# Side-chain changes in a nanobody against a Streptomyces restriction endonuclease

The target is a restriction endonuclease from Streptomyces, possibly a single domain of it: MNQRKEWEKYQDKVAEILSEFGFATEVEEVIEGARGRHEVDVTARIRYAGIDQLWIVECKKWKRPVPKERVLAFASIIDDVGADRGLIFAEGGFQAGAVRASRNSSITLTNLTDFVSNSENELSTIKVSGLVRRIAELENKFHAIWDLNLTERNRVHSRYVGPESFGLKEPIAVGACLSTLKDSLEAASFNRWPVPYRPLDQAEDYSNGLIDVKNWDGLLFVAEKTLETCDRIYDHMVGHGDSDIRWQDLQPPELTDLLAAIRNMRSH

The starting nanobody, numbered sequentially along its chain, is: QVQLQESGGGLVQAGGSLRLSCAASGSRFIPSVMGWYRQAPGKQREFVAISLTSLNVEAGSVKGRFTISRDNAKNTVYLQMNSLEPEDTAVYYCNVHVLILEYWGQGTQVTVSA

Predicted complex (target, then binder):
Amino acid sequence: MNQRKEWEKYQDKVAEILSEFGFATEVEEVIEGARGRHEVDVTARIRYAGIDQLWIVECKKWKRPVPKERVLAFASIIDDVGADRGLIFAEGGFQAGAVRASRNSSITLTNLTDFVSNSENELSTIKVSGLVRRIAELENKFHAIWDLNLTERNRVHSRYVGPESFGLKEPIAVGACLSTLKDSLEAASFNRWPVPYRPLDQAEDYSNGLIDVKNWDGLLFVAEKTLETCDRIYDHMVGHGDSDIRWQDLQPPELTDLLAAIRNMRSH
Amino acid sequence: QVQLQESGGGLVQAGGSLRLSCAASGSRFIPSVMGWYRQAPGKQREFVAISLTSLNVEAGSVKGRFTISRDNAKNTVYLQMNSLEPEDTAVYYCNVHVLILEYWGQGTQVTVSA
């Protein structure tokens, strides 16, 4: 089945990025202006310092540069709906006249990659904080398994059959992994590298099992896959998944193969 | 303005070879992750290979037969597929991460006949 939805997804990606900054976003929203109704590709609303702000966004997945006339038309819409700022995201760039028309205005001309690049520091901080929040939520969920009543605990226990001396094996392994990951995200935010990663599936002695991650791209990749895996392990343990699947089988091959490759890099 | 152009797919007999290419144009930044996934009809998309800045990883099921490589000067990732088997028949998708953004290619068909 061909999934030819790239154009529809461009607006969704723009809305997603803006929501990472804390904006409440809507796609293809109709806004009442003083002179008429306008369908805007993305609207983004935020309350900052007690003041409500409205940004409106036009998204152009064209290969051809956006002409001056579009910028001027968009400026009229901004004025009519009372938006605080307008953004035009265009993959094909902008004609020189469009760039001049946007100078000293409330309109920002950009594309998705440039927007993310120009706000990298803010997005990185928000991304790390979001990951730390997801870790804390997962830690709470796995800790709460231990507080389940007798009937629910027996159901979770029957899905997890571990002869290990620590009771529920998965919560212990997940807890160790998440604790290390949280510390590593913090250390990386202070530019301290390398940072350790503790694999989910390792039953190790003290001197191995930790893997050095050397940059943000690796750390974010491992973190995302780890949290996805922890979500799946949790769902499996509380009966939302297939009861015949072992927790070791829930780890995605990208993570398993990546960790094995990192371990094998020890040689010269 | 990142655009992915996939190429190199096609029909090949078992035991043959293909080389897939995926060029990521429109980015001022070297992608952090470039990789390949595949999806056979009626099956879930599965991991084939990824290339990080300092490390390449191939899935166990294709290790030794498939090799991923990248050319950062061209923002291009390659998948060299040797000793192809009918089970490798699938649509192969390029996956690229630039900063926090994820992009997927349109897919290229690889068909391996017995």

All structures and binding outcomes described here are computed rather than measured.

## F29→L/L52→S

The F29→L/L52→S mutant is set against the parent sequence (the best design so far, here the starting nanobody), and its predicted binding is inferior. In the parent, F29 of CDR1 lies against target T113 and S117, and L52 of CDR2 against target L258. The mutant cannot be placed on the target with confidence. Both changes remove hydrophobic bulk, a plausible cause, but their effects cannot be separated. Neither is kept.

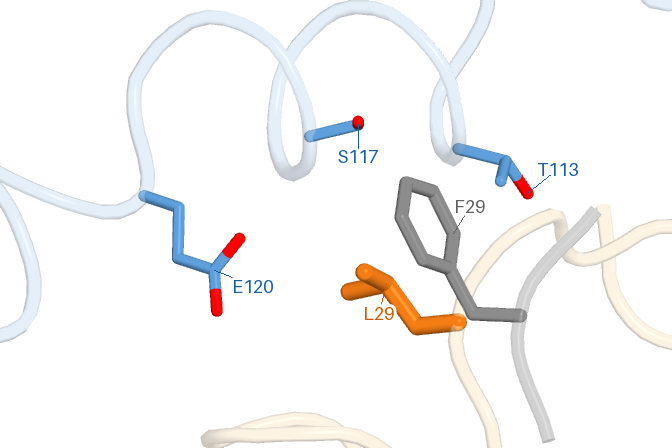
F29→L near target T113, S117 and E120, with the old side chain gray, the new one orange and target residues blue. Throughout, dashed lines are the polar contacts of just the one model drawn; only those that persist from model to model count as bonds in the text.

## S54→T

According to the prediction, S54→T binds no differently from the parent sequence. S54, in CDR2, has no stable contact with the target, whereas threonine, larger by a methyl group, reaches target K214. Touching a flexible loop lysine apparently adds little, and serine stays.

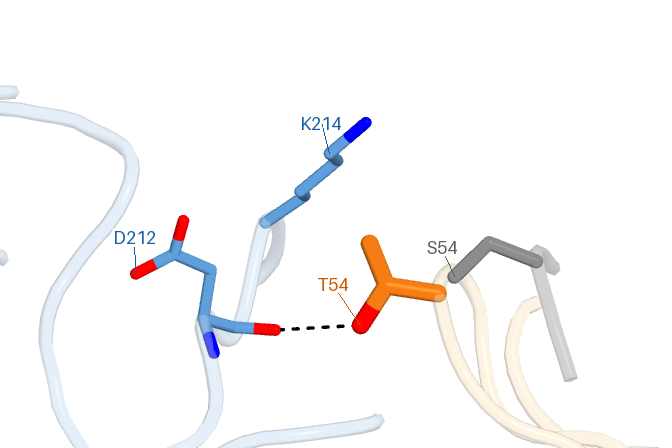
S54→T near target D212 and K214.

## R28→Y

For R28→Y, the expected result is no change in binding. The CDR1 arginine forms a salt bridge with target D114. Tyrosine gives this up and rests against target K13 and L112, while the nanobody shifts and its L101 leaves target V116. Gains and losses may cancel, and the change is dropped.

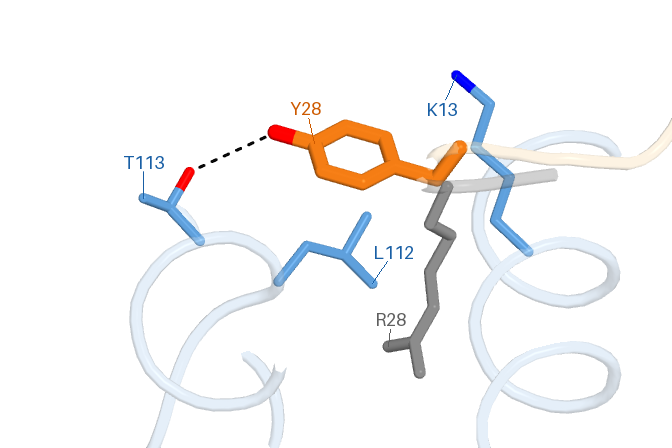
R28→Y near target K13, L112 and T113, with the old binder overlaid on the new pose.

## R28→Q

Compared with the parent sequence, R28→Q is indistinguishable in predicted binding. Neutral glutamine loses the salt bridge to target D114 and finds no lasting substitute. The pose shifts, and framework Y37 stops packing against target E254. The salt bridge thus seems dispensable, as such pairs often are when water competes for the charges. The parent is retained.

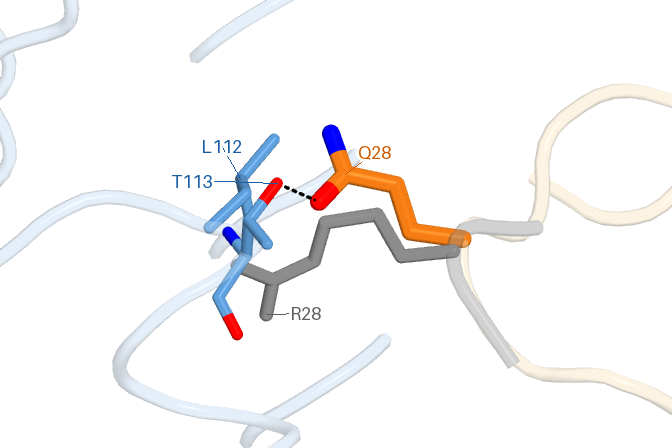
R28→Q near target L112 and T113, with the old binder overlaid on the new pose.

## S32→K/S54→Y

The S32→K/S54→Y mutant is predicted to bind about as well as the parent sequence. In CDR1, lysine preserves the serine's contact with target D217 and adds a salt bridge to target E120. The tyrosine lies against target K214 and N215. Nanobody T53 also gains a hydrogen bond to N215, while L52 loses target L258. The added contacts bring no net benefit, and neither change is kept.

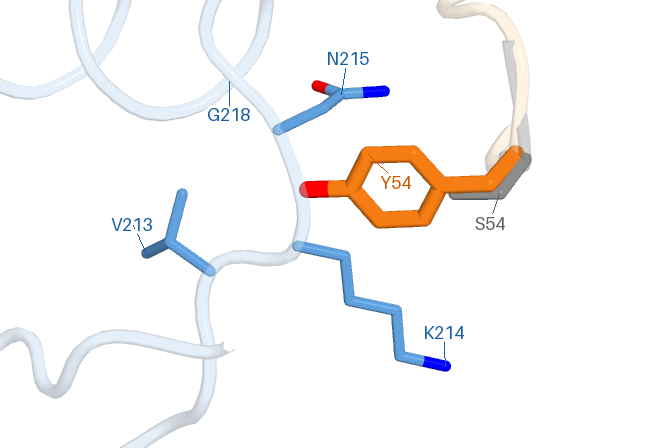
S54→Y near target V213, K214, N215 and G218.

## R28→K

In brief, R28→K is expected to leave binding unchanged. Lysine carries the same positive charge as arginine and maintains the salt bridge to target D114. Retaining the bridge, like losing it, makes no evident difference, so arginine stays.

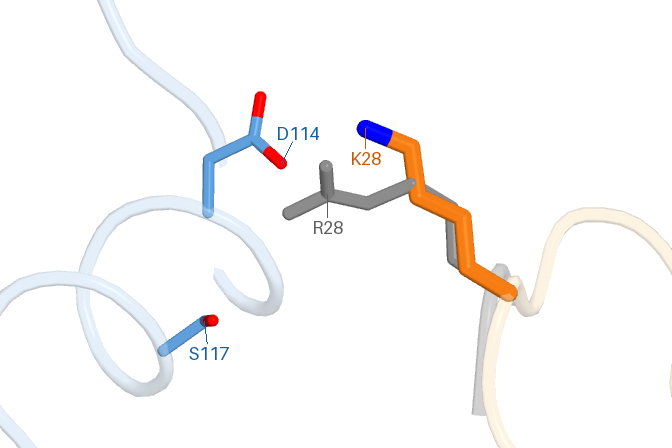
R28→K near target D114 and S117.

## R28→K/L99→A

When R28→K/L99→A is set against the parent sequence, predicted binding is comparable. This time the lysine loses target D114 and only grazes target S117. L99, in CDR3, lies against target V116 and S117, but the shorter alanine merely brushes V116. Nanobody L52 also loses target L258. The leucine side chain at 99 appears to contribute little in this pose, and the parent is unchanged.

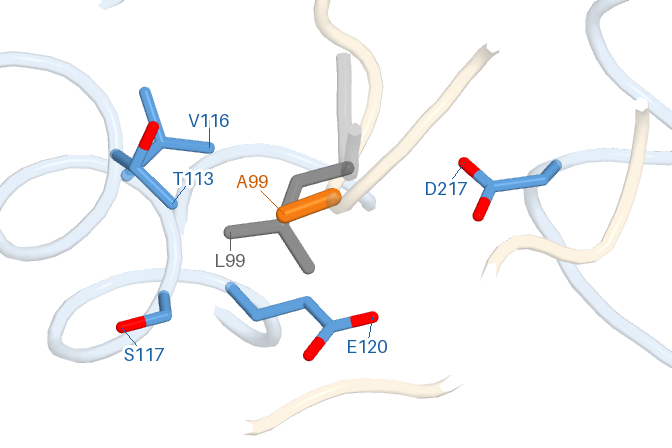
L99→A near target T113, V116, S117, E120 and D217.

## I100→L

The prediction has I100→L binding much like the parent sequence. The CDR3 isoleucine touches the hydrophobic target residues I17, V116 and L123, of which leucine retains only L123. The nanobody also loses the R28 salt bridge, the L52 contact with target L258 and the L99 contact with target V116. The contacts do not explain why these losses cost so little. The change is not adopted.

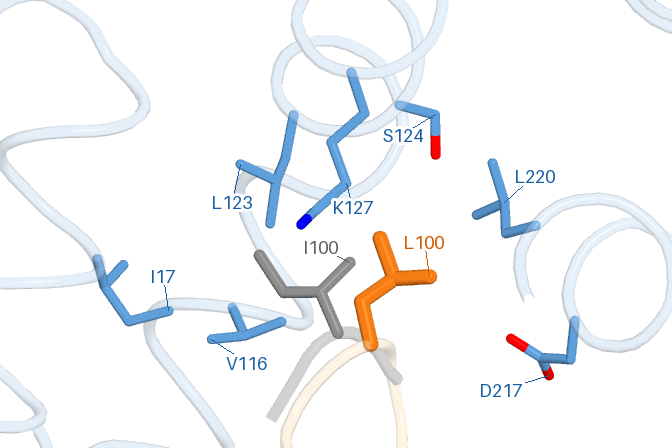
I100→L near target I17, V116, L123, S124, K127, D217 and L220.

## F29→I

For F29→I, the predicted result is better binding. The smaller, β-branched isoleucine keeps the phenylalanine's contact with target S117 but gives up T113. The gains lie elsewhere: nanobody T53 and S54 form hydrogen bonds to target D217 and N215, respectively, and L99 meets target E120. Removing the ring may let the neighboring loops settle more favorably. Leucine is also smaller, but it was tested only with L52→S, which could account for that earlier decline. F29→I enters the parent sequence.

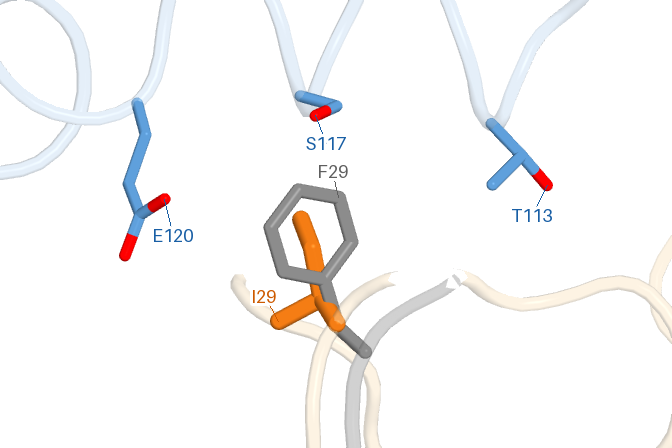
F29→I near target T113, S117 and E120.

## S54→Q

Set against the new parent sequence, S54→Q is indistinguishable in predicted binding. The longer glutamine trades the serine's hydrogen bond to target N215 for a glancing contact. Nanobody Y103 gains target K13, and I29 loses target S117. With threonine, tyrosine and glutamine all tolerated, position 54 looks permissive. Serine remains.

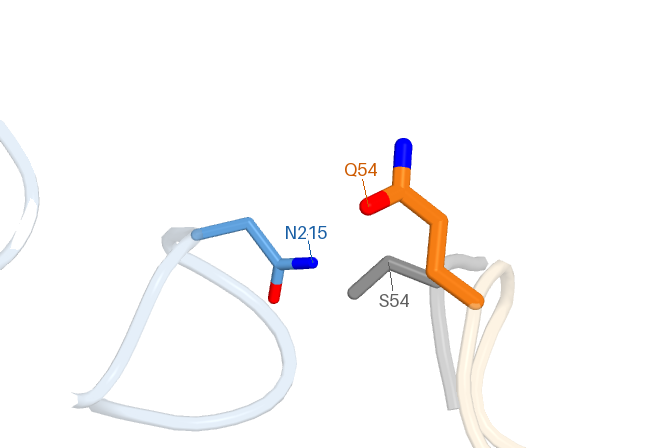
S54→Q near target N215.

## I50→R

According to the prediction, I50→R binds far worse than the parent sequence. I50, in CDR2, rests against the aromatic ring of target F221, and with arginine no reliable pose emerges. A long, charged side chain probably fits this hydrophobic spot poorly, since burying it means stripping away its water. Isoleucine is retained.

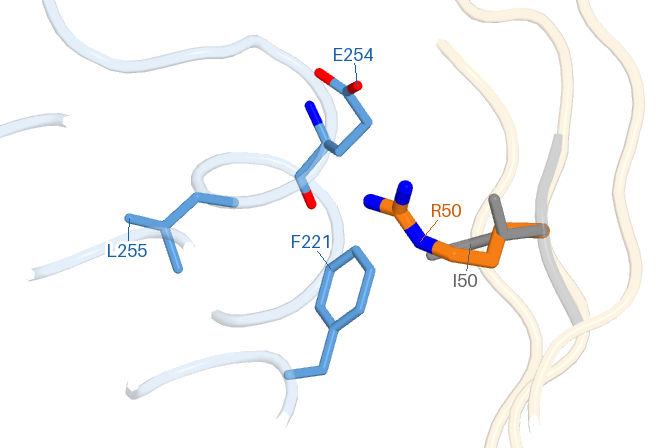
I50→R near target F221, E254 and L255, with the mutant overlaid on the earlier design's pose.

## L55→I/I100→L

The short verdict on L55→I/I100→L is better predicted binding. In CDR2, I55 keeps the leucine's contacts with target L258, I262 and M265 and adds A261. In CDR3, I100 of this parent touches only target I17. L100 instead sits among target E120, L123, S124, K127, W216 and L220, and its backbone forms a hydrogen bond to D217.

The pose shifts with these changes. Nanobody V33 and H97 meet target F221, and S32 bonds to target N215. Lost are the hydrogen bonds from Q1 to target E91 and from T53 to D217, along with the I29 contact with S117. Fuller burial of residue 100 is a plausible explanation, yet I100→L alone was neutral in the starting sequence, so neither change can take sole credit. Both are carried forward.

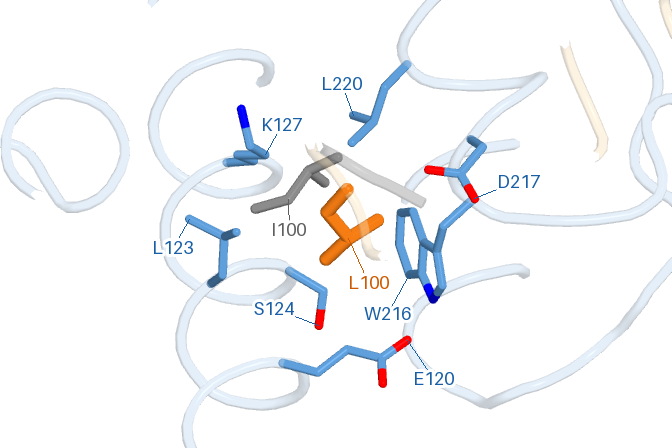
I100→L near target E120, L123, S124, K127, W216, D217 and L220, with the old binder overlaid on the new pose.

## L100→F

The L100→F mutant is compared with the parent sequence, and its predicted binding is superior. Phenylalanine occupies the same pocket, keeping target E120, L123, S124, W216 and L220 and the backbone bond to D217, while exchanging K127 for V116. Nanobody L101 gains target L112, and L99 loses V116. The flat ring probably fills this partly hydrophobic space more completely than leucine. F100 joins the parent sequence.

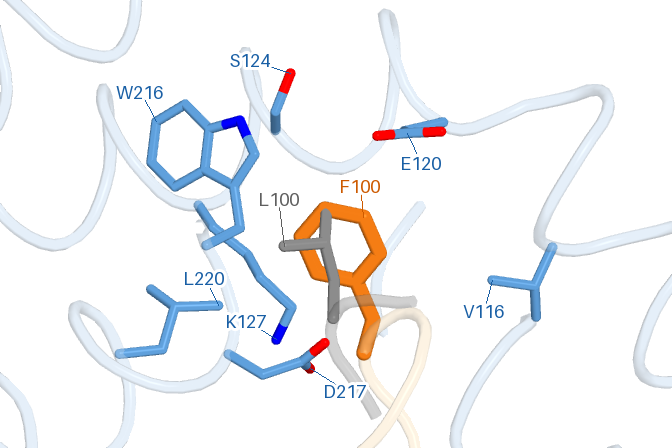
L100→F near target V116, E120, S124, K127, W216, D217 and L220.

## F100→W/L101→M

The F100→W/L101→M mutant is predicted to bind far worse than the parent sequence. Tryptophan keeps target L123, S124 and L220 and reaches K127, but loses V116, E120, W216 and the backbone bond to D217. Next to it in CDR3, methionine keeps the leucine's contact with target I17 and trades L112 for K13 and V116.

Nanobody H97 separates from target D217 and F221, and S32 loses its bond to N215. New contacts, from S32 to target D217 and from L99 to V116 and S117, do not compensate. The indole may be too large to seat properly, although the methionine could share responsibility. Neither change is kept.

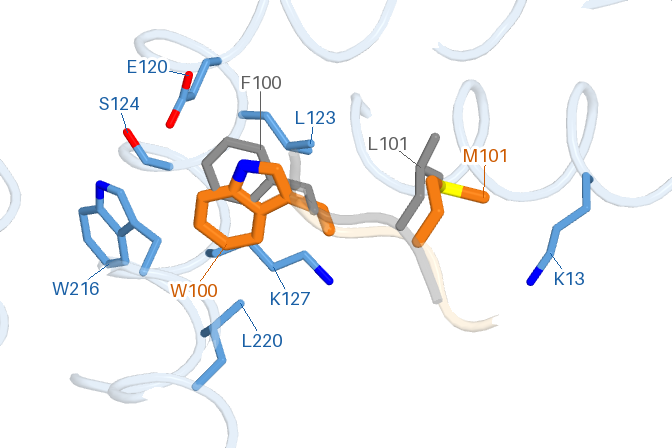
F100→W/L101→M near target K13, E120, L123, S124, K127, W216 and L220.

## L99→F

For L99→F, the predicted result is much weaker binding. In this parent, L99 engages target D217 through a backbone hydrogen bond. Phenylalanine loses that bond and lies against target E120. The pose shifts, breaking the hydrogen bonds from nanobody S32 to target N215 and from G60 to target D257, as well as the H97 contact with D217. Alanine was tolerated here in an earlier background, which suggests that the problem is added bulk displacing the loop. Leucine stays.

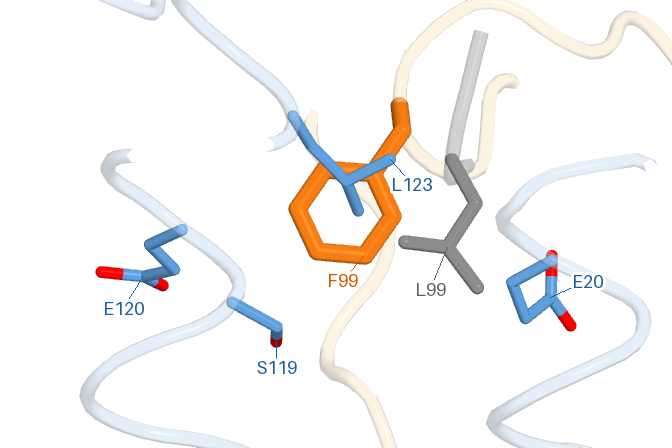
L99→F near target E20, S119, E120 and L123, with the old binder overlaid on the new pose.

## What the target favors

The best design carries F29→I/L55→I/I100→F. It is predicted to bind far better than the starting nanobody, with moderate confidence in the modelled interface. Its sequence is: QVQLQESGGGLVQAGGSLRLSCAASGSRIIPSVMGWYRQAPGKQREFVAISLTSINVEAGSVKGRFTISRDNAKNTVYLQMNSLEPEDTAVYYCNVHVLFLEYWGQGTQVTVSA

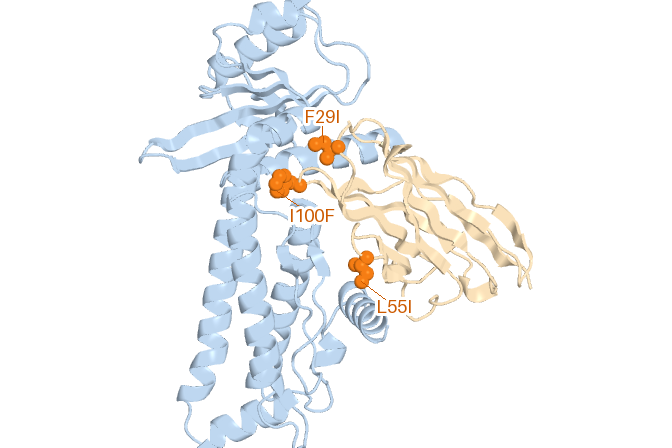
The final complex, with the target pale blue, the nanobody pale orange and the side chains that differ from the start as orange spheres.

The predictions favor hydrophobic side chains of well-matched size against the target's helices. In CDR3, phenylalanine is the best residue tried at 100, in the pocket formed by target V116, E120, L123, S124, W216 and L220. Beside it, L101 covers target I17 and L112. The backbones of nanobody residues 99 and 100 bond to target D217, and that of E102 to target K13.

A second hydrophobic patch centers on target F221, which meets nanobody V33, I50, L52 and H97. It extends to target L258, A261, I262 and M265, covered by the aliphatic I55. Framework Y37 and F47, not varied here, lie around target E254. In CDR1, isoleucine is favored over phenylalanine at 29, probably indirectly, since it makes no steady contact in the final model.

Nanobody positions 28 and 54 tolerate varied side chains, and adding a salt bridge from position 32 brings no predicted gain in the mutant tested. The predictions argue against arginine at 50 and a bulky ring at 99, and against the combinations F100→W/L101→M and F29→L/L52→S.